Engineer: The target is the ribonuclease P protein component: MQNFKYPKEEKLKKTNEIALLFEKGKWRTCENLRIILLKDKPSLPIESSKFGVSVSKRYFKKAVHRNRVKRLLRECYRLHKDLYKESFGEKTLAMLFWVSPEMPQKFQDVEVQFIRLCQSQKK

The starting design is a 65-residue minibinder: MSEEEKIREAERLLALLAPMMPIATRRGEEAAREDGPETARELFQTAADFAIDFVGDELDALAAQ

What is the site like?

Analyst: The target offers a helix bearing Thr15, Ile18, Ala19, Phe22 and Glu23, strands bearing Trp27, Arg34, Ser54, Met95 and Phe97, and a loop with Ser56, Lys57 and Arg58. Two binder helices lie against it. All structures and outcomes here are predictions, untested by experiment.

Engineer: What does R27K do in the binder's first helix?

Analyst: Arg27 hydrogen-bonds to the target backbone at Glu23 and Gly25. The modelled interface is essentially unchanged, so arginine stays. Lysine reaches the same backbone, adds a bond to Phe22 and rests against Phe22 and Glu23. Either long, positive donor seems to serve.

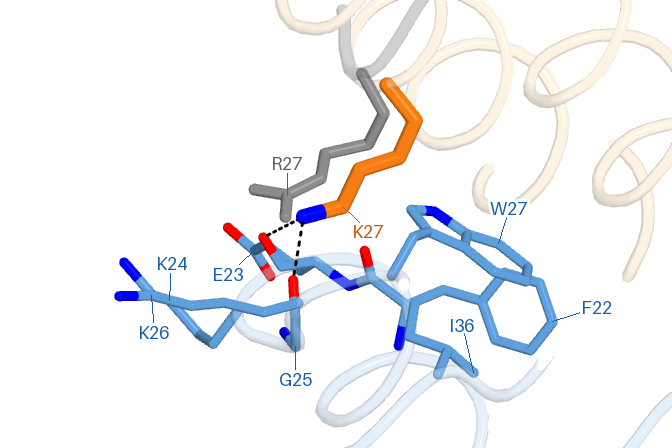
R27K near target Phe22, Glu23 and Gly25, with the old side chain gray, the new one orange and target residues blue. Only one of the repeated predictions is pictured each time, with dashes for its possible hydrogen bonds; a bond that most other predictions lack is treated as absent in the text.

Engineer: And L43Y with F50W, in the second helix?

Analyst: Leu43 lies against target Trp27 and Arg34, and Phe50 against target Ile18, Phe22, Ser54, Met95 and Phe97. The modelled interface holds level, and neither substitution is kept. The new rings retain all those partners except Ser54, suggesting room for larger aromatics.

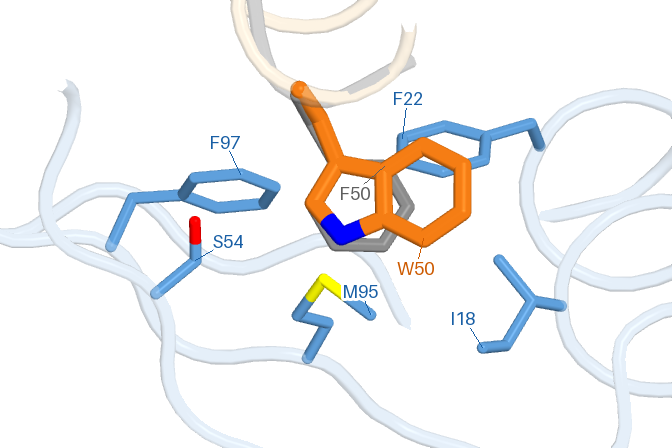
F50W among target Ile18, Phe22, Ser54, Met95 and Phe97.

Engineer: What about L16F with I23V?

Analyst: In the first helix, Leu16 touches target Thr15, and Ile23 touches target Phe22 and Glu23. The modelled interface improves, making this mutant the best design so far. Phe16 spans target Thr15, Ile18 and Ala19, Val23 keeps its partners, and binder Met20 gains target Ala19. The ring's wider reach probably helps, though this pair alone cannot show that.

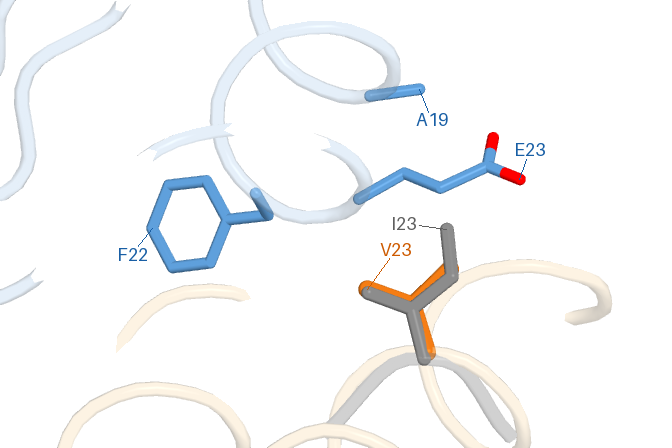
I23V beside target Ala19, Phe22 and Glu23.

Engineer: How does R26Y with D53Q fare?

Analyst: Arg26 forms a salt bridge with target Glu23. Asp53, in the second helix, hydrogen-bonds to target Ser56 and the Lys57 backbone. There is little change in the modelled interface, and the pair is dropped. Tyr26 has no lasting contact, while Gln53 bonds to the target backbone at Val55 and Lys57. The bridge may be dispensable, or glutamine may compensate.

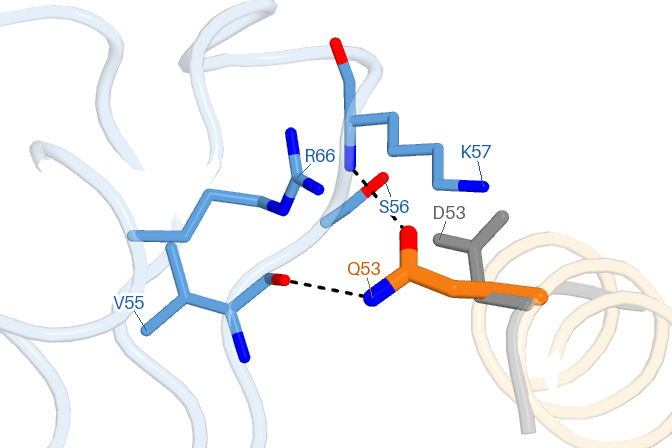
D53Q beside target Val55, Ser56 and Lys57.

Engineer: And F16V with F54L?

Analyst: Both rings contact target Thr15 and Ile18, and Phe16 also meets Ala19 on that target helix. The modelled interface deteriorates. No reliable placement emerges, but the smaller side chains plausibly cover this patch less well.

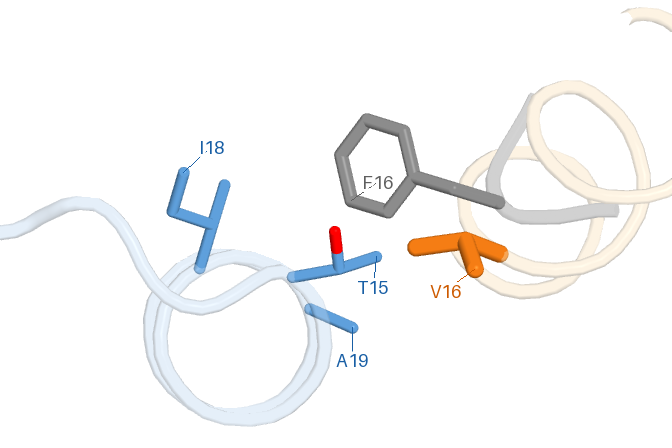
F16V near target Thr15, Ile18 and Ala19.

Engineer: What happens with F16H and F50D?

Analyst: Phe16 covers the target helix, and Phe50 sits in the target's hydrophobic patch around Phe22 and Met95. The modelled interface deteriorates sharply, leaving the binder's position uncertain. Burying aspartate's charge is a likely cost, though histidine may contribute.

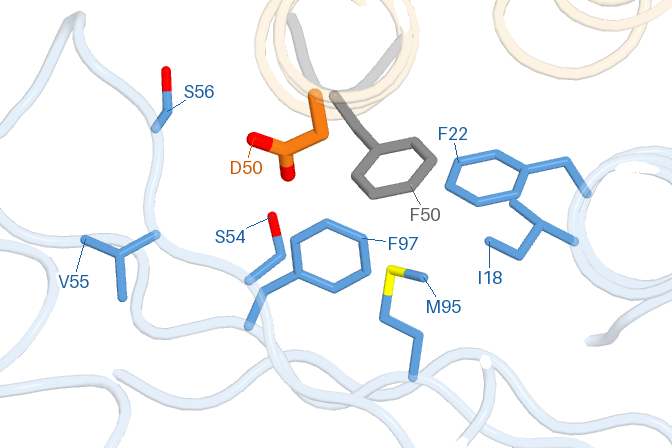
F50D among target Ile18, Phe22, Met95 and Phe97.

Engineer: And F16N with L43P?

Analyst: These replace the ring on the target helix and the leucine on target Trp27 and Arg34. The modelled interface deteriorates, with no dependable arrangement to inspect. Asparagine offers less nonpolar surface, and proline may disrupt the binder's second helix.

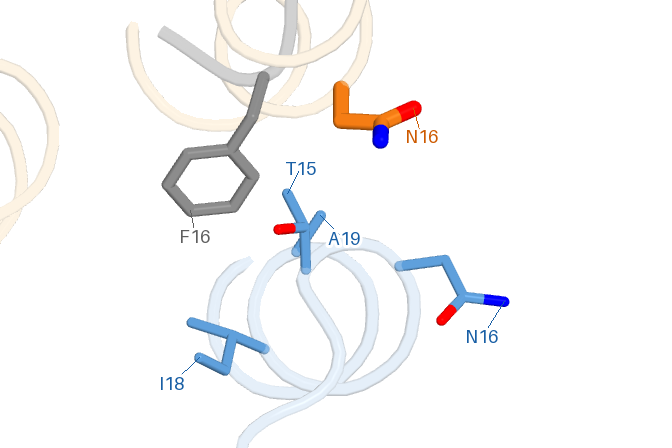
F16N near target Thr15, Ile18 and Ala19.

Engineer: What if L43Y comes with D53I?

Analyst: Leu43 rests on target Trp27 and Arg34, while Asp53 bonds to the target loop. Here the modelled interface deteriorates greatly, and the contacts cannot be trusted. Tyr43 is tolerated alongside Trp50, so suspicion falls on isoleucine, whose side chain cannot hydrogen-bond.

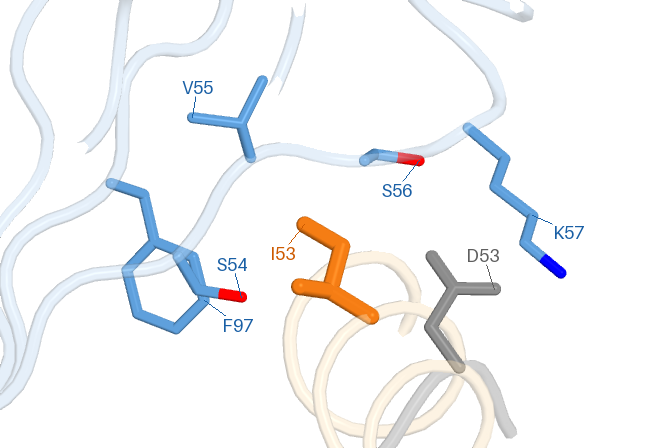
D53I near target Val55, Ser56 and Lys57.

Engineer: How about F16N with D49G?

Analyst: Phe16 lies on the target helix, and Asp49 pairs with target Arg58. The modelled interface deteriorates. Asn16 only grazes target Thr15, and Gly49 holds no contact. Other links go too, including binder Arg26's bridge to target Glu23. Lost packing and lost charge pairing could both matter.

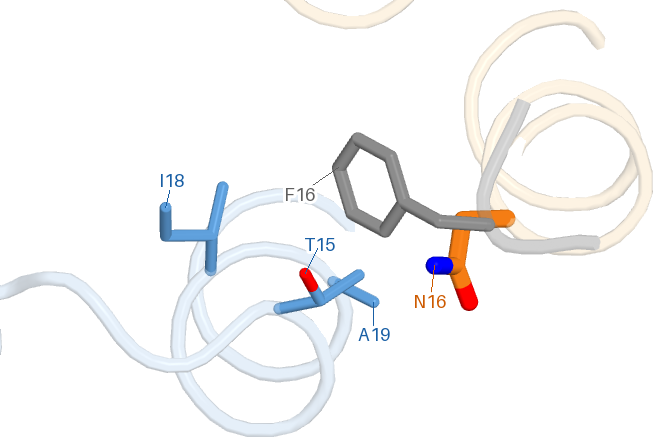
F16N beside target Thr15, Ile18 and Ala19.

Engineer: And F50K alone?

Analyst: Phe50 sits between the target's helix and strands, touching Ile18, Phe22, Ser54, Met95 and Phe97. The modelled interface deteriorates severely, with no credible bound arrangement. This isolates binder position 50 and, with the aspartate mutant, suggests that the patch disfavors either charge.

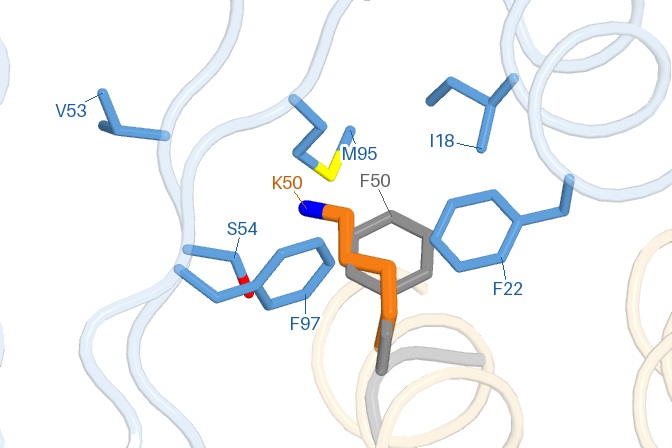
F50K among target Ile18, Phe22, Met95 and Phe97.

Engineer: What does the reversal V23I do?

Analyst: Val23 touches target Phe22 and Glu23. The modelled interface improves greatly, and this becomes the best design so far. Isoleucine has the same partners, perhaps fitting more snugly with its extra carbon, and binder Arg27 now leans on target Glu23. Only L16F separates this mutant from the start, so Phe16 earns credit for that overall gain.

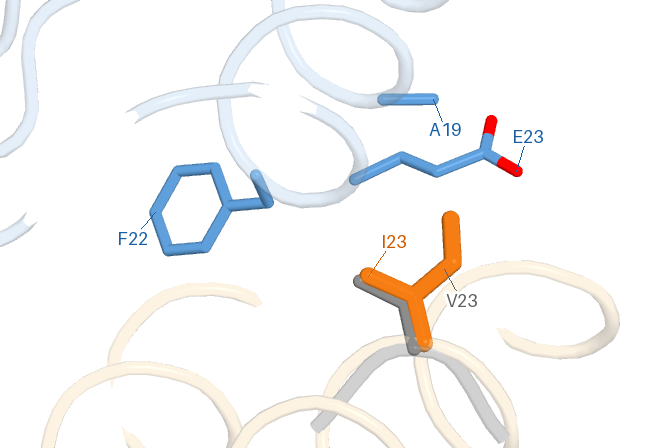
V23I beside target Ala19, Phe22 and Glu23.

Engineer: And R27S with A47Y?

Analyst: Arg27 bonds to the target backbone at Phe22, Glu23 and Gly25, and Ala47 touches target Phe22 from the second helix. The modelled interface deteriorates markedly. Ser27 loses contact. Tyr47 bonds to the target's Phe22 backbone and reaches Trp27, but binder Leu43, Gln45 and Thr46 each lose an interaction. Serine may be too short, and tyrosine too bulky.

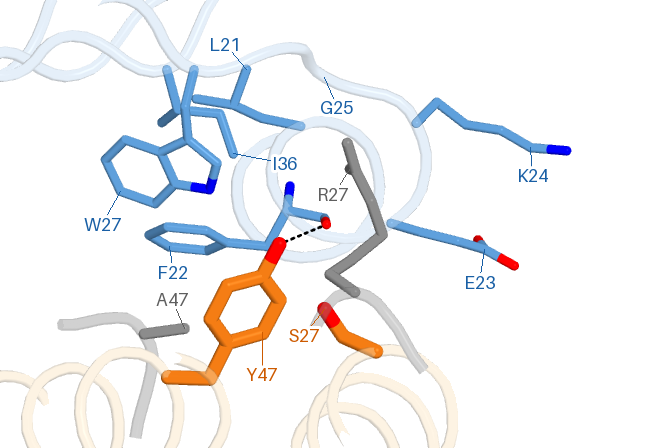
R27S and A47Y near target Phe22, Glu23, Gly25 and Trp27.

Engineer: What about D60E?

Analyst: Asp60, late in the second helix, has no persistent target contact. The modelled interface stays about the same, and aspartate remains. Glutamate finds no partner either, which probably explains the indifference, although binder Leu43 slips off target Arg34.

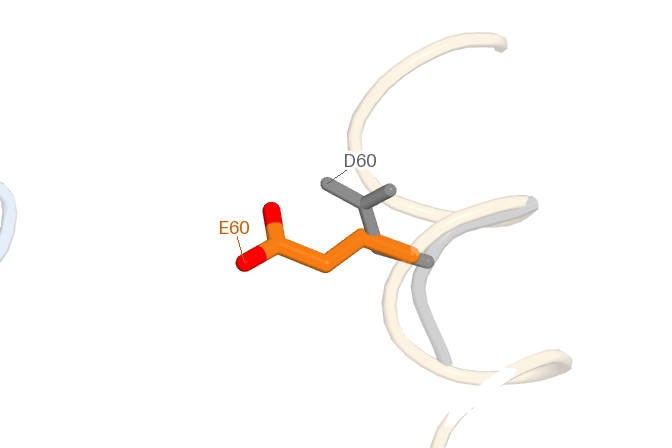
D60E, with no target residue close enough to draw.

Engineer: And I23K with Q45G?

Analyst: Ile23 rests on target Phe22 and Glu23, and Gln45 hydrogen-bonds to target Arg58. The modelled interface deteriorates sharply. Lys23 touches target Ala19 and Glu23 but leaves Phe22 and forms no salt bridge, while Gly45 merely brushes target Arg58. Either loss may matter, as may glycine's tendency to loosen helices.

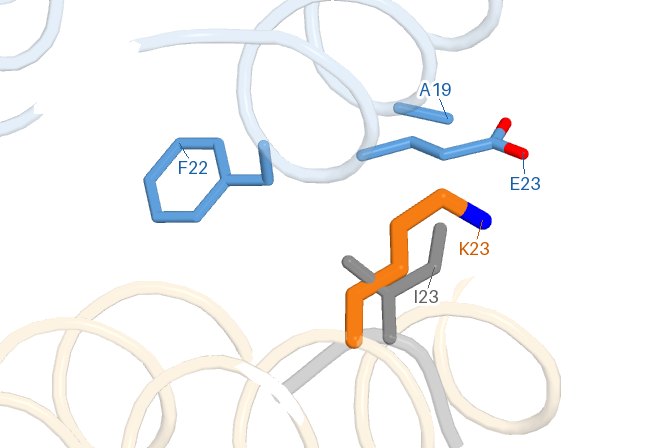
I23K beside target Ala19, Phe22 and Glu23.

Engineer: What comes of P19L with E42Q?

Analyst: Pro19, in the first helix, has no stable contact, and Glu42, in the second, forms a salt bridge with target Arg34. The modelled interface improves by a wide margin, so both enter the best design so far. Leu19 meets target Ala19, Gln42 hydrogen-bonds to target Arg34, and binder Asp49 gains a bond to target Ser56. Some packing goes, including binder Phe50's on target Ser54 and Phe97. Replacing proline may steady the helix, but neither substitution is isolated.

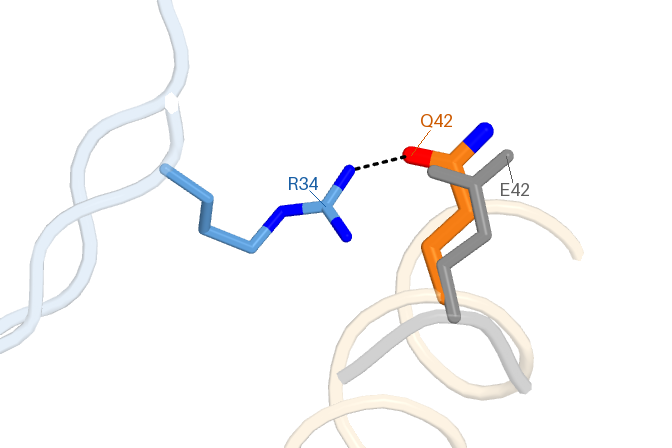
E42Q beside target Arg34.

Engineer: And I23E with D53E?

Analyst: Ile23 contacts target Phe22 and Glu23, while Asp53 bonds to target Ser56 and Lys57. The modelled interface deteriorates. Glu53 preserves those bonds, but the binder's new Glu23 loses target Phe22 and sits close to the target's own Glu23. Repulsion is a plausible cause.

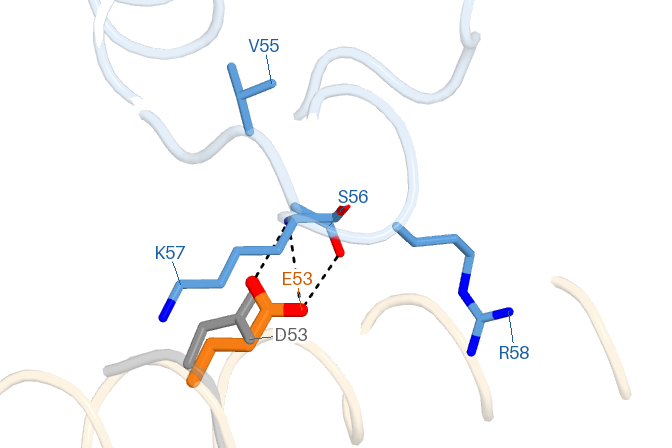
D53E beside target Ser56, Lys57 and Arg58.

Engineer: How does F16D with D53Y do?

Analyst: Phe16 now covers target Thr15 and Ile18, and Asp53 holds the target loop. With this pair the modelled interface deteriorates badly. Asp16 bonds to target Thr15 but loses Ile18, Tyr53 leans on target Lys57 without hydrogen bonds, and binder Met20 leaves the target helix. Both binder helices appear to lose grip.

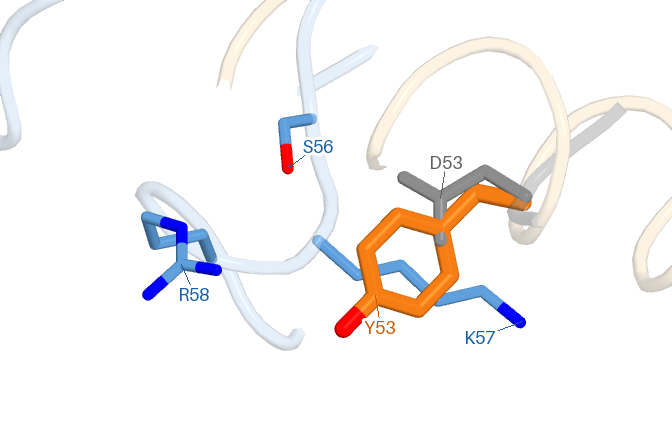
D53Y beside target Ser56, Lys57 and Arg58.

Engineer: And T46Q with D57Q?

Analyst: Thr46 nestles against target Trp27, Arg34 and Phe97, hydrogen-bonding to the arginine. Asp57 forms a salt bridge with target Lys57. The modelled interface deteriorates. Gln46 keeps threonine's contacts, whereas Gln57 hardly reaches the lysine, so the missing bridge is the likelier cause.

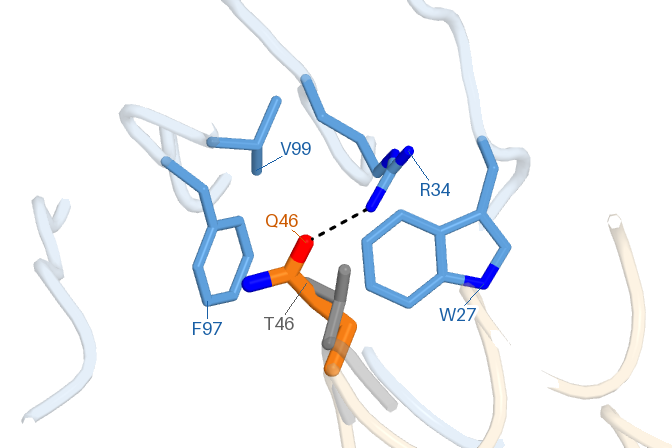
T46Q among target Trp27, Arg34, Phe97 and Val99.

Engineer: What about A47L with D53L?

Analyst: Ala47 touches target Phe22, and Asp53 bonds to target Ser56 and Lys57. Again the modelled interface deteriorates. Leu47 still meets target Phe22, but Leu53 only rests against target Lys57, and binder Asp57 loses its bridge. A weakened polar network may be responsible, or crowding at position 47.

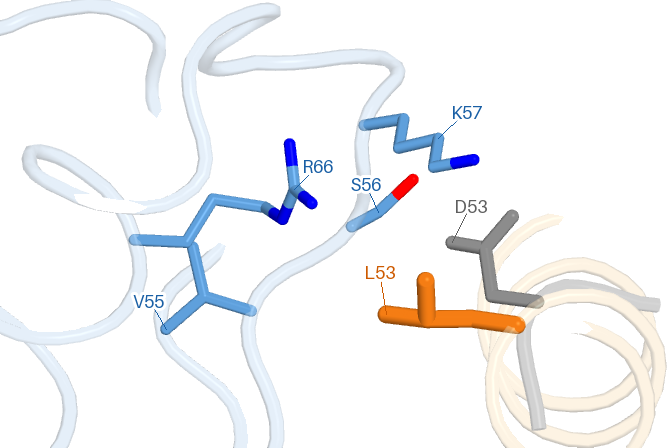
D53L near target Val55, Ser56 and Lys57.

Engineer: Which design is best overall?

Analyst: The one carrying L16F, P19L and E42Q, whose interface is confidently predicted and far better than the start's: MSEEEKIREAERLLAFLALMMPIATRRGEEAAREDGPETARQLFQTAADFAIDFVGDELDALAAQ

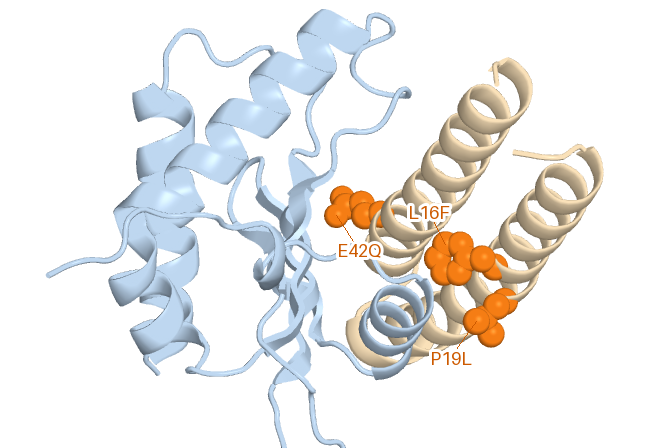
The final complex, with the target pale blue, the binder pale orange and side chains that differ from the start as orange spheres.

Engineer: So what does this target want from a binder?

Analyst: The predictions favor nonpolar cover for the target helix: binder Phe16 over leucine, Ile23 over valine, and Met20 alongside. Binder position 50 suits an aromatic ring facing target Ile18, Phe22 and Met95. Binder Leu19 and Gln42 are favored as a pair, while Leu43 and Thr46 cover target Trp27.

Around that core they favor polar partners: a long donor at binder position 27, a hydrogen-bonding side chain at 53, and aspartates at 49 and 57 facing target Arg58 and Lys57. They disfavor charge at binder positions 23 and 50, small or polar residues at 16, bulk at 47, hydrophobic residues at 53, and glycine or proline along the second helix's contact face. Most of those cautions rest on paired substitutions, so each residue's share remains an inference.